# Antibody Fv variants against SAMD13

The target was sterile alpha motif domain-containing protein 13 (SAMD13), isoform X3.

Target sequence: MLSVDMENKENGSVGVKNSMENGRPPDPADWAVMDVVNYFRTAGFEEQASAFQEQEIDGKSLLLMTRNDVLTGLQLKLGPALKIYEYHVKPLQTKHLKNNSS

Starting Fv, numbered sequentially along each chain: VH: QVQLVQSGAEVKKPGASVKVSCKASGYISTITKIHWVRQAPGQGLEWMGYIRFFSGSTKYNEKFRGKATMTSDTSASTAYMELSSLRSDDTAVYYCARKDYKTLQLAYWGQGTTVTVSS VL: DIVMTQSPSTLSASVGDRVTITCKASQDISSYRAWYQQKPGKAPKLLISDGNKLQSGVPSRFSGSGSGTEFTLTISSLQPDDFATYFCQQRRSSPLTFGQGTKLEIK

All structures and binding changes described here were computed, and none was measured in an experiment.

## Round 1: VH T30H + Y50H

VH T30H + Y50H scored below the starting design. VH Thr30 in CDR-H1 had hydrogen-bonded to target Asp69 and the Leu64 backbone, while VH Tyr50 in CDR-H2 had hydrogen-bonded to target Glu56. Histidine may have matched neither geometry, but the variant could not be placed reliably, and the start was kept.

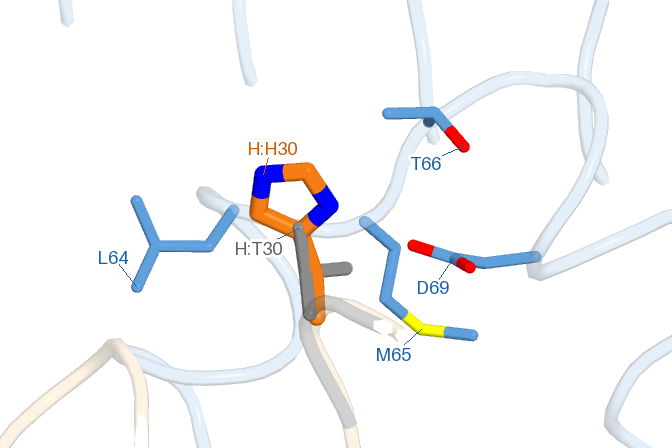
VH T30H is shown with the old side chain gray, the new one orange, and target Leu64, Met65, Thr66 and Asp69 blue. These views use one predicted model apiece and draw its polar contacts as dashes; the text follows the consensus of the predictions, so the two can differ.

## Round 2: VH Y50M + R52K + VL R91K

VH Y50M + R52K + VL R91K gave a large predicted loss against the start. VH Arg52 had hydrogen-bonded to target Ser61 and the backbone of Gln55 and Glu56, and VL Arg91 in CDR-L3 had formed a salt bridge with target Glu54. Lysine keeps the charge without arginine's spread of donors, and methionine lacks the tyrosine hydroxyl. With no dependable model of the complex, any of these could have mattered.

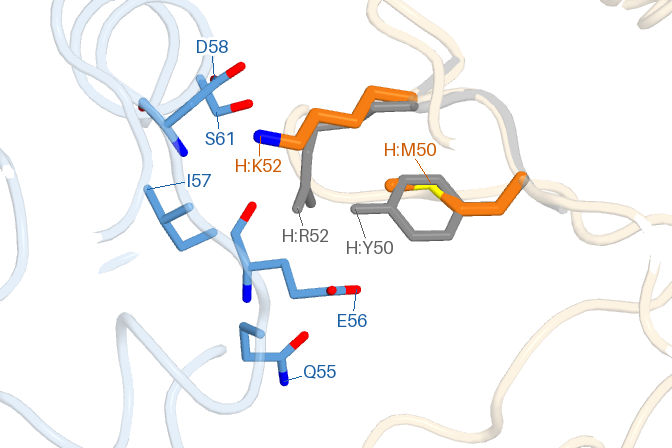
VH R52K and Y50M are overlaid on the earlier pose beside target Gln55, Glu56 and Ser61.

## Round 3: VH I31L + K33R + F54K

Predicted affinity increased with VH I31L + K33R + F54K, which became the best design so far. VH Leu31 kept isoleucine's contacts with target Ile57, Met65 and Gly73 and also reached Leu74. VH Arg33 preserved the salt bridge to target Glu56 and lay against Gln55, whose backbone the lysine had hydrogen-bonded. VH position 54 only grazed target Leu64 before and after.

Nearby, VH Thr30 lost its bond to the target Leu64 backbone but gained contact with Met65. Fuller coverage of this hydrophobic patch may explain the gain, although no replacement was isolated.

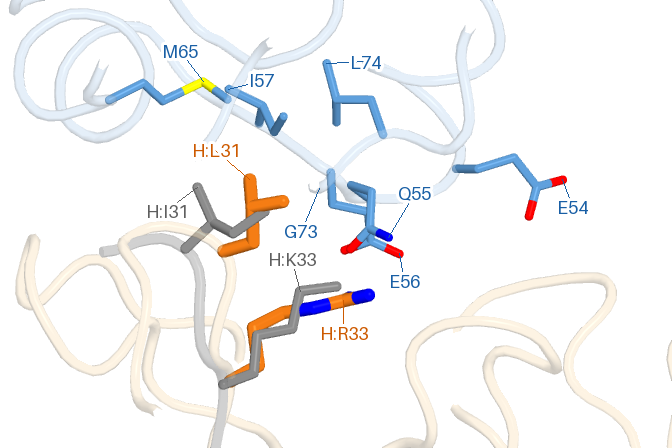
VH I31L and K33R appear with target Gln55, Glu56, Ile57, Met65, Gly73 and Leu74.

## Round 4: VH L31I + Y101R + K102G

VH L31I + Y101R + K102G scored far below the round 3 design. In CDR-H3, VH Tyr101 and Lys102 had both rested against target Gln75, with Tyr101 adding a backbone hydrogen bond. The new contacts were uncertain. Isoleucine had already been accommodated in the start, so a loop disturbed by arginine or loosened by glycine is a plausible cause.

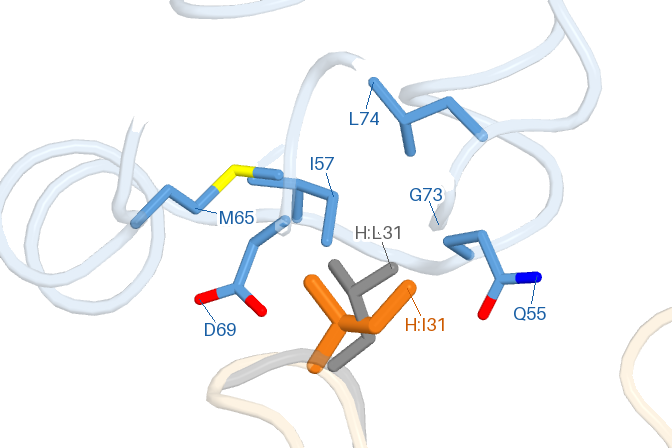
VH L31I is drawn among target Ile57, Met65, Gly73 and Leu74.

## Round 5: VH T30W + Y50N + Y101N

With VH T30W + Y50N + Y101N, predicted affinity decreased sharply from the best design so far, and no clear binding mode emerged. Asparagine was probably too short to reproduce the tyrosines' packing against target Glu56 and Gln75. Tryptophan also put a bulky ring where the threonine had hydrogen-bonded to target Asp69.

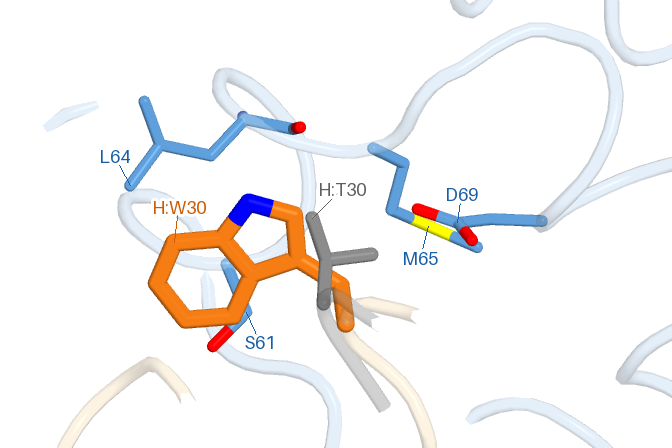
VH T30W is shown beside target Ser61, Leu64, Met65 and Asp69.

## Round 6: VH Y27H + Y50K + S55D

VH Y27H + Y50K + S55D heavily underperformed the round 3 design in silico. VH Tyr27 had only brushed target Asn68 and Asp69, whereas VH Ser55 had touched target Lys60 and hydrogen-bonded to Ser61. Aspartate near Lys60 and lysine near target Glu56 look complementary, yet the variant had no trustworthy placement. Charge pairing perhaps could not make up for the fit of the serine and VH Tyr50.

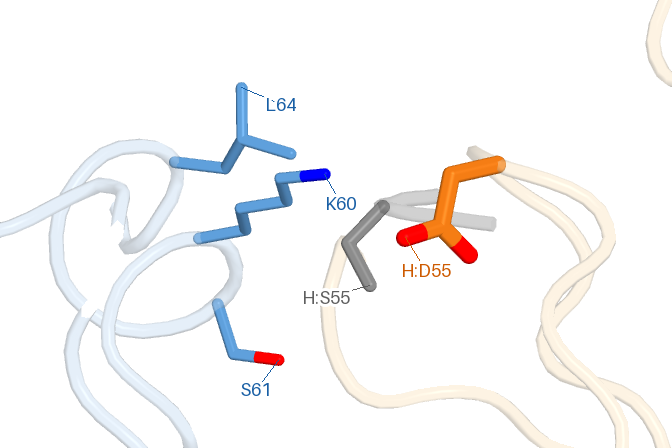
VH S55D appears with target Lys60, Ser61 and Leu64.

## Round 7: VH S29T + K54R + VL R91H

VH S29T + K54R + VL R91H brought a predicted loss, leaving round 3 as the best design so far. VH Ser29 and Lys54 had been marginal to the interface, while VL Arg91 had paired with target Glu54. Histidine is shorter and mostly neutral, so loss of that salt bridge is the likeliest explanation, though the model was too uncertain to confirm it.

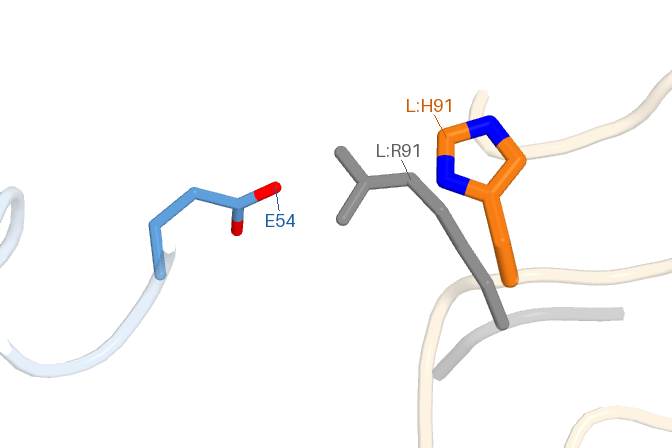
VL R91H is shown with target Glu54.

## Round 8: VH T30F + Y101S

VH T30F + Y101S outperformed the round 3 design in silico and was carried forward. VH Phe30 gave up the hydrogen bond to target Asp69 and spread its ring across Ser61, Leu64, Met65 and Asp69. VH Ser101 lost the tyrosine's hold on target Gln75 and found no lasting partner.

VH Leu31 exchanged target Ile57, Met65 and Gly73 for Gln55, while VH Ser55 and Ser57 gained interactions with target Ser61. The added contact around that helix may have outweighed the losses, but the two replacements could not be separated.

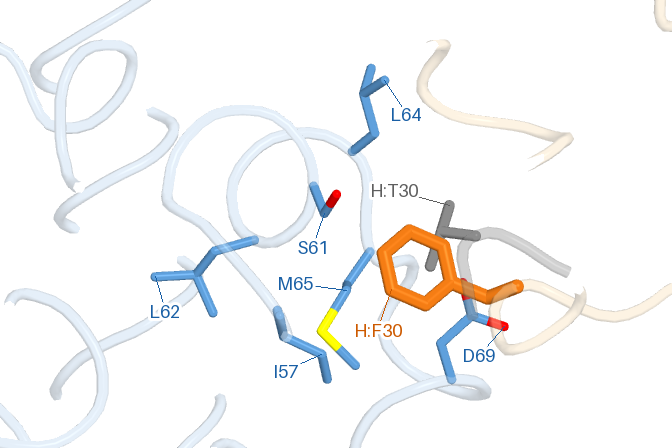
VH T30F is drawn against target Ser61, Leu64, Met65 and Asp69.

## Round 9: VH F30Y + K59H

A large predicted loss against the round 8 design followed VH F30Y + K59H. Tyrosine added a hydroxyl to a ring that had lain on target Leu64 and Met65, where burying a polar group could be costly. Histidine probably gave up the salt bridge between VH Lys59 and target Glu56. Neither idea could be checked, because the binding geometry was unresolved.

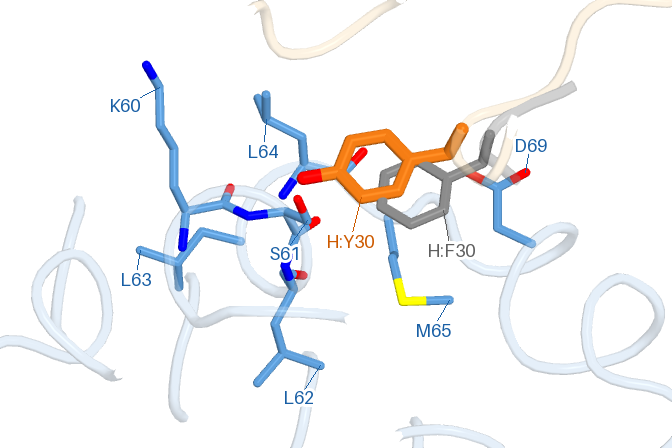
VH F30Y is overlaid on the earlier pose near target Ser61, Leu64, Met65 and Asp69.

## Round 10: VH Y50N + S55H

VH Y50N + S55H scored far below the best design so far and yielded no credible complex. VH Tyr50 had supplied both packing and a hydrogen bond to target Glu56, and VH Ser55 had done the same for target Ser61. Asparagine may have fallen short at the first site, and histidine may have crowded the second.

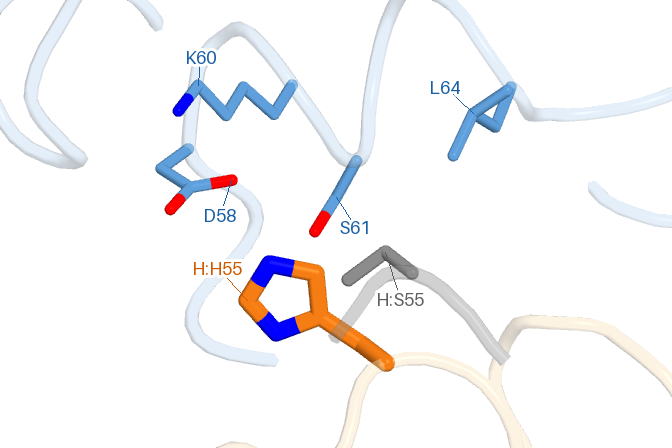
VH S55H appears beside target Asp58, Lys60, Ser61 and Leu64.

## Round 11: VH L31I + R52H + Q105Y

Predicted affinity decreased steeply from the round 8 design with VH L31I + R52H + Q105Y. VH Leu31 had touched target Gln55, and VH Arg52 had hydrogen-bonded to the backbone of target Gln55 and Glu56, so the variant may have lost its hold on that segment. VH Gln105 had made no consistent target contact. The new arrangement was uncertain, which left the cause open.

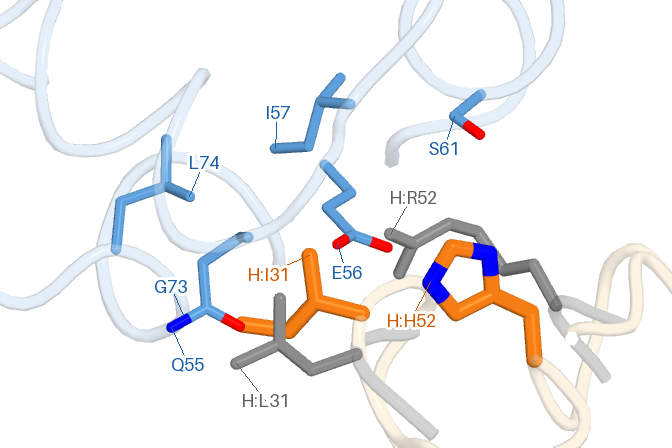
VH L31I and R52H are shown with target Gln55, Glu56, Ile57 and Ser61.

## Round 12: VH F30V + R33K + S57D

VH F30V + R33K + S57D underperformed the best design so far by a wide margin in silico. The replacements removed the ring lying on target Leu64 and Met65 and shortened a salt-bridge partner of target Glu56. VH Ser57 had hydrogen-bonded to target Asp58 and Ser61, so aspartate there may have been repelled by Asp58, although no reliable structure showed this.

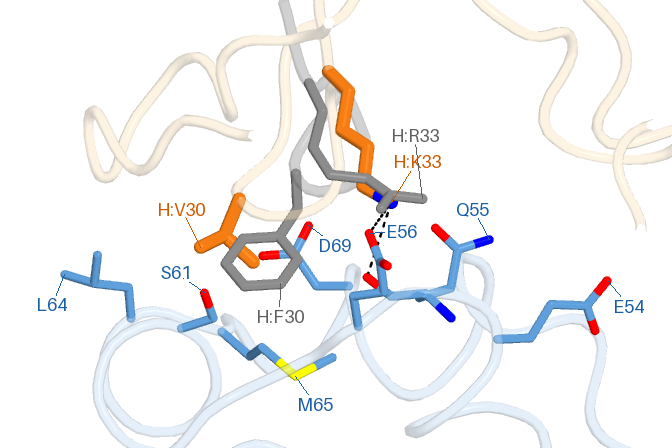
VH F30V and R33K are drawn with target Gln55, Glu56, Leu64 and Met65.

## Round 13: VH R33Y + VL R91K + S93G

VH R33Y + VL R91K + S93G produced a large predicted loss relative to round 8. Neither VL residue had held a steady target contact in that design, whereas VH Arg33 had formed a salt bridge with target Glu56. This suggests that removing its charge was costly, though the variant's placement was doubtful and effects on the shape of CDR-L3 remain possible.

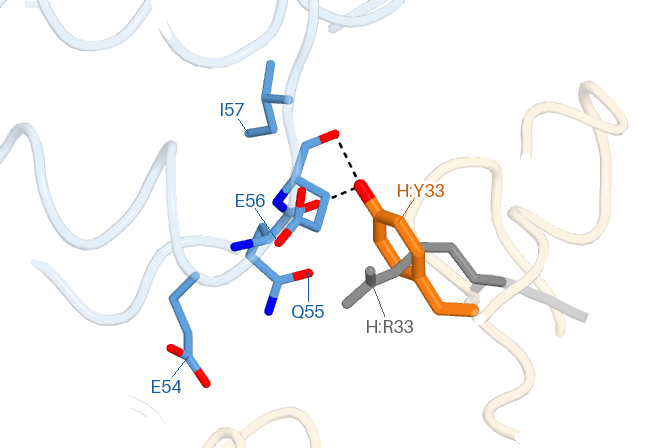
VH R33Y appears with target Glu54, Gln55, Glu56 and Ile57.

## Round 14: VH L31H + R52P + K59R

VH L31H + R52P + K59R scored far below the round 8 design, with no well-defined docking. Proline cannot donate the hydrogen bonds that VH Arg52 had made to the target backbone, and it may have distorted CDR-H2. Histidine also put a polar ring where leucine had met target Gln55. Arginine at VH position 59 kept the charge facing target Glu56, but could not be judged separately.

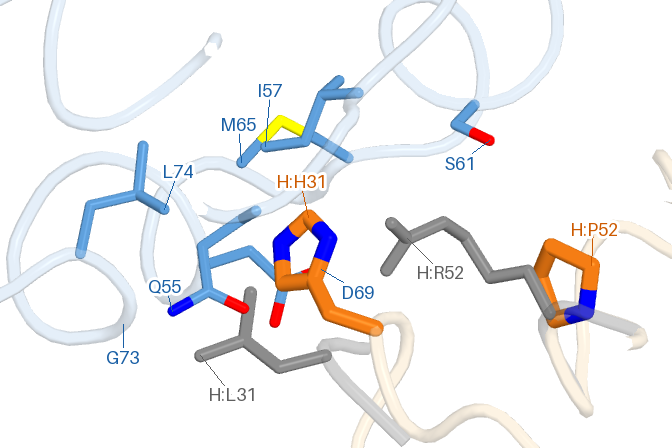
VH L31H and R52P are overlaid on the earlier pose near target Gln55, Ile57, Ser61 and Met65.

## Round 15: VH F30A + R52H + S101Y

VH F30A + R52H + S101Y gave a predicted gain over round 8 and became the best design so far. The Fv shifted, and the small VH Ala30 still touched target Leu64 and Met65. VH His52 hydrogen-bonded to the target Glu56 backbone and to Ser61, giving up arginine's bond to Gln55. VH Tyr101 restored the packing and backbone hydrogen bond with target Gln75.

VH Leu31 returned to target Ile57 and Met65, and VH Tyr27 gained a hydrogen bond to target Asp69, while VH Ser55 and Ser57 lost interactions with target Ser61. Removing the phenyl ring may have let CDR-H1 settle differently. VH R52H had also been part of the loss in round 11, so that result evidently depended on the accompanying residues.

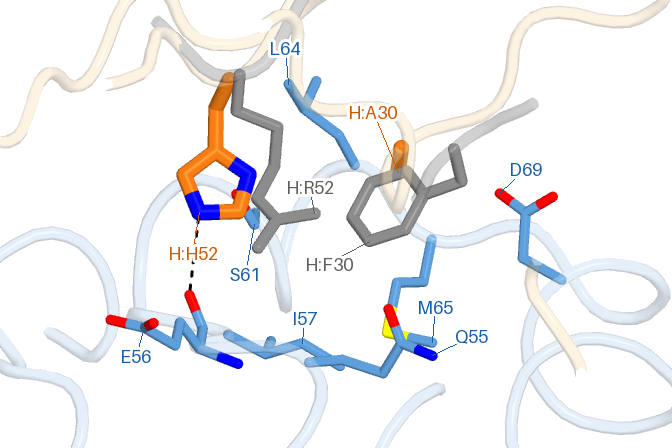
VH F30A and R52H are shown beside target Glu56, Ser61, Leu64 and Met65.

## Round 16: VH L31I + Y101L

VH L31I + Y101L scored about level with the round 15 design, which was retained. In a shifted pose, VH Ile31 kept target Met65, Gly73 and Leu74 and traded Ile57 for Gln55 and Asp69. VH Leu101 only skimmed the surface, and VH Lys102 lost its backbone hydrogen bond to target Gln75. New hydrogen bonds from VH Arg33 to target Gln55 and the Glu54 backbone may have compensated.

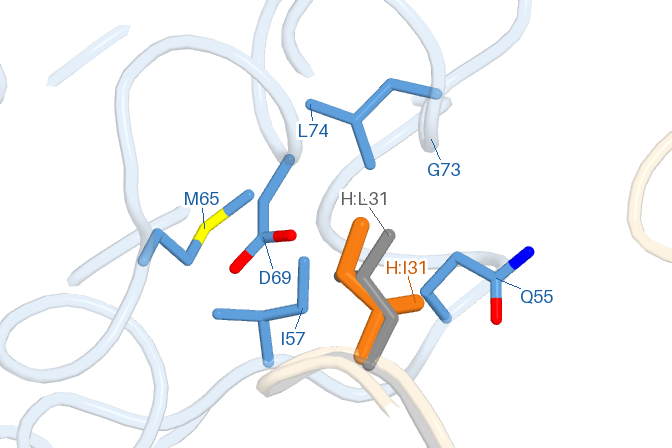
VH L31I is drawn among target Gln55, Ile57, Met65, Asp69, Gly73 and Leu74.

## The best design and what the predictions favor

The round 15 design was the best overall, scoring far above the start with a confidently modelled interface. It differed from the start by VH T30A + I31L + K33R + R52H + F54K.

Final Fv: VH: QVQLVQSGAEVKKPGASVKVSCKASGYISALTRIHWVRQAPGQGLEWMGYIHFKSGSTKYNEKFRGKATMTSDTSASTAYMELSSLRSDDTAVYYCARKDYKTLQLAYWGQGTTVTVSS VL: DIVMTQSPSTLSASVGDRVTITCKASQDISSYRAWYQQKPGKAPKLLISDGNKLQSGVPSRFSGSGSGTEFTLTISSLQPDDFATYFCQQRRSSPLTFGQGTKLEIK

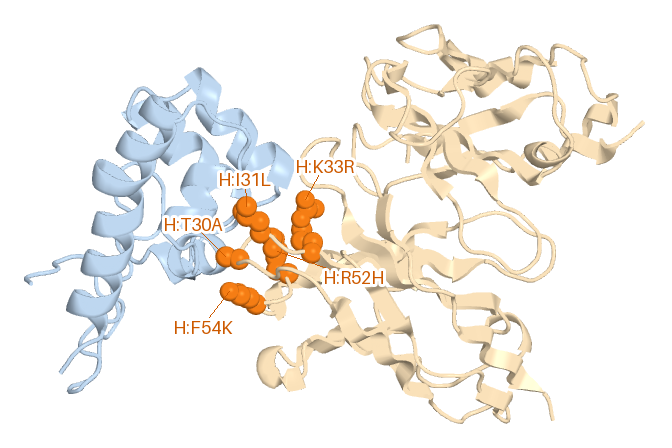
The whole final complex shows the target in pale blue, the Fv in pale orange, and side chains that differ from the start as orange spheres.

The predictions favor positive charge around the target's acidic pair, with VH Arg33 and Lys59 at Glu56 and VL Arg91 at Glu54, where VH Leu104 adds packing. They also favor VH Tyr50 against target Glu56. Every variant that replaced this tyrosine scored lower, though each carried other changes too.

On the hydrophobic patch of target Ile57, Leu64, Met65 and Leu74, the models favor leucine or, in some settings, isoleucine at VH position 31, and alanine or phenylalanine at position 30. Size alone did not explain position 30, since valine appeared in a large predicted loss. Target Asp58, Lys60 and Ser61 appear to suit small serines at VH positions 55 and 57 and a hydrogen-bonding histidine or arginine at 52. VH Tyr27 bonds to target Asp69, and the backbone of VH positions 101 and 102 holds target Gln75, although Tyr101 was replaceable in some combinations.

The predictions argue against removing the positive charges, placing an acid beside target Asp58, enlarging VH Ser55, or putting proline at VH position 52 or glycine at 102. Each of these cautions is an inference from replacements made in combination.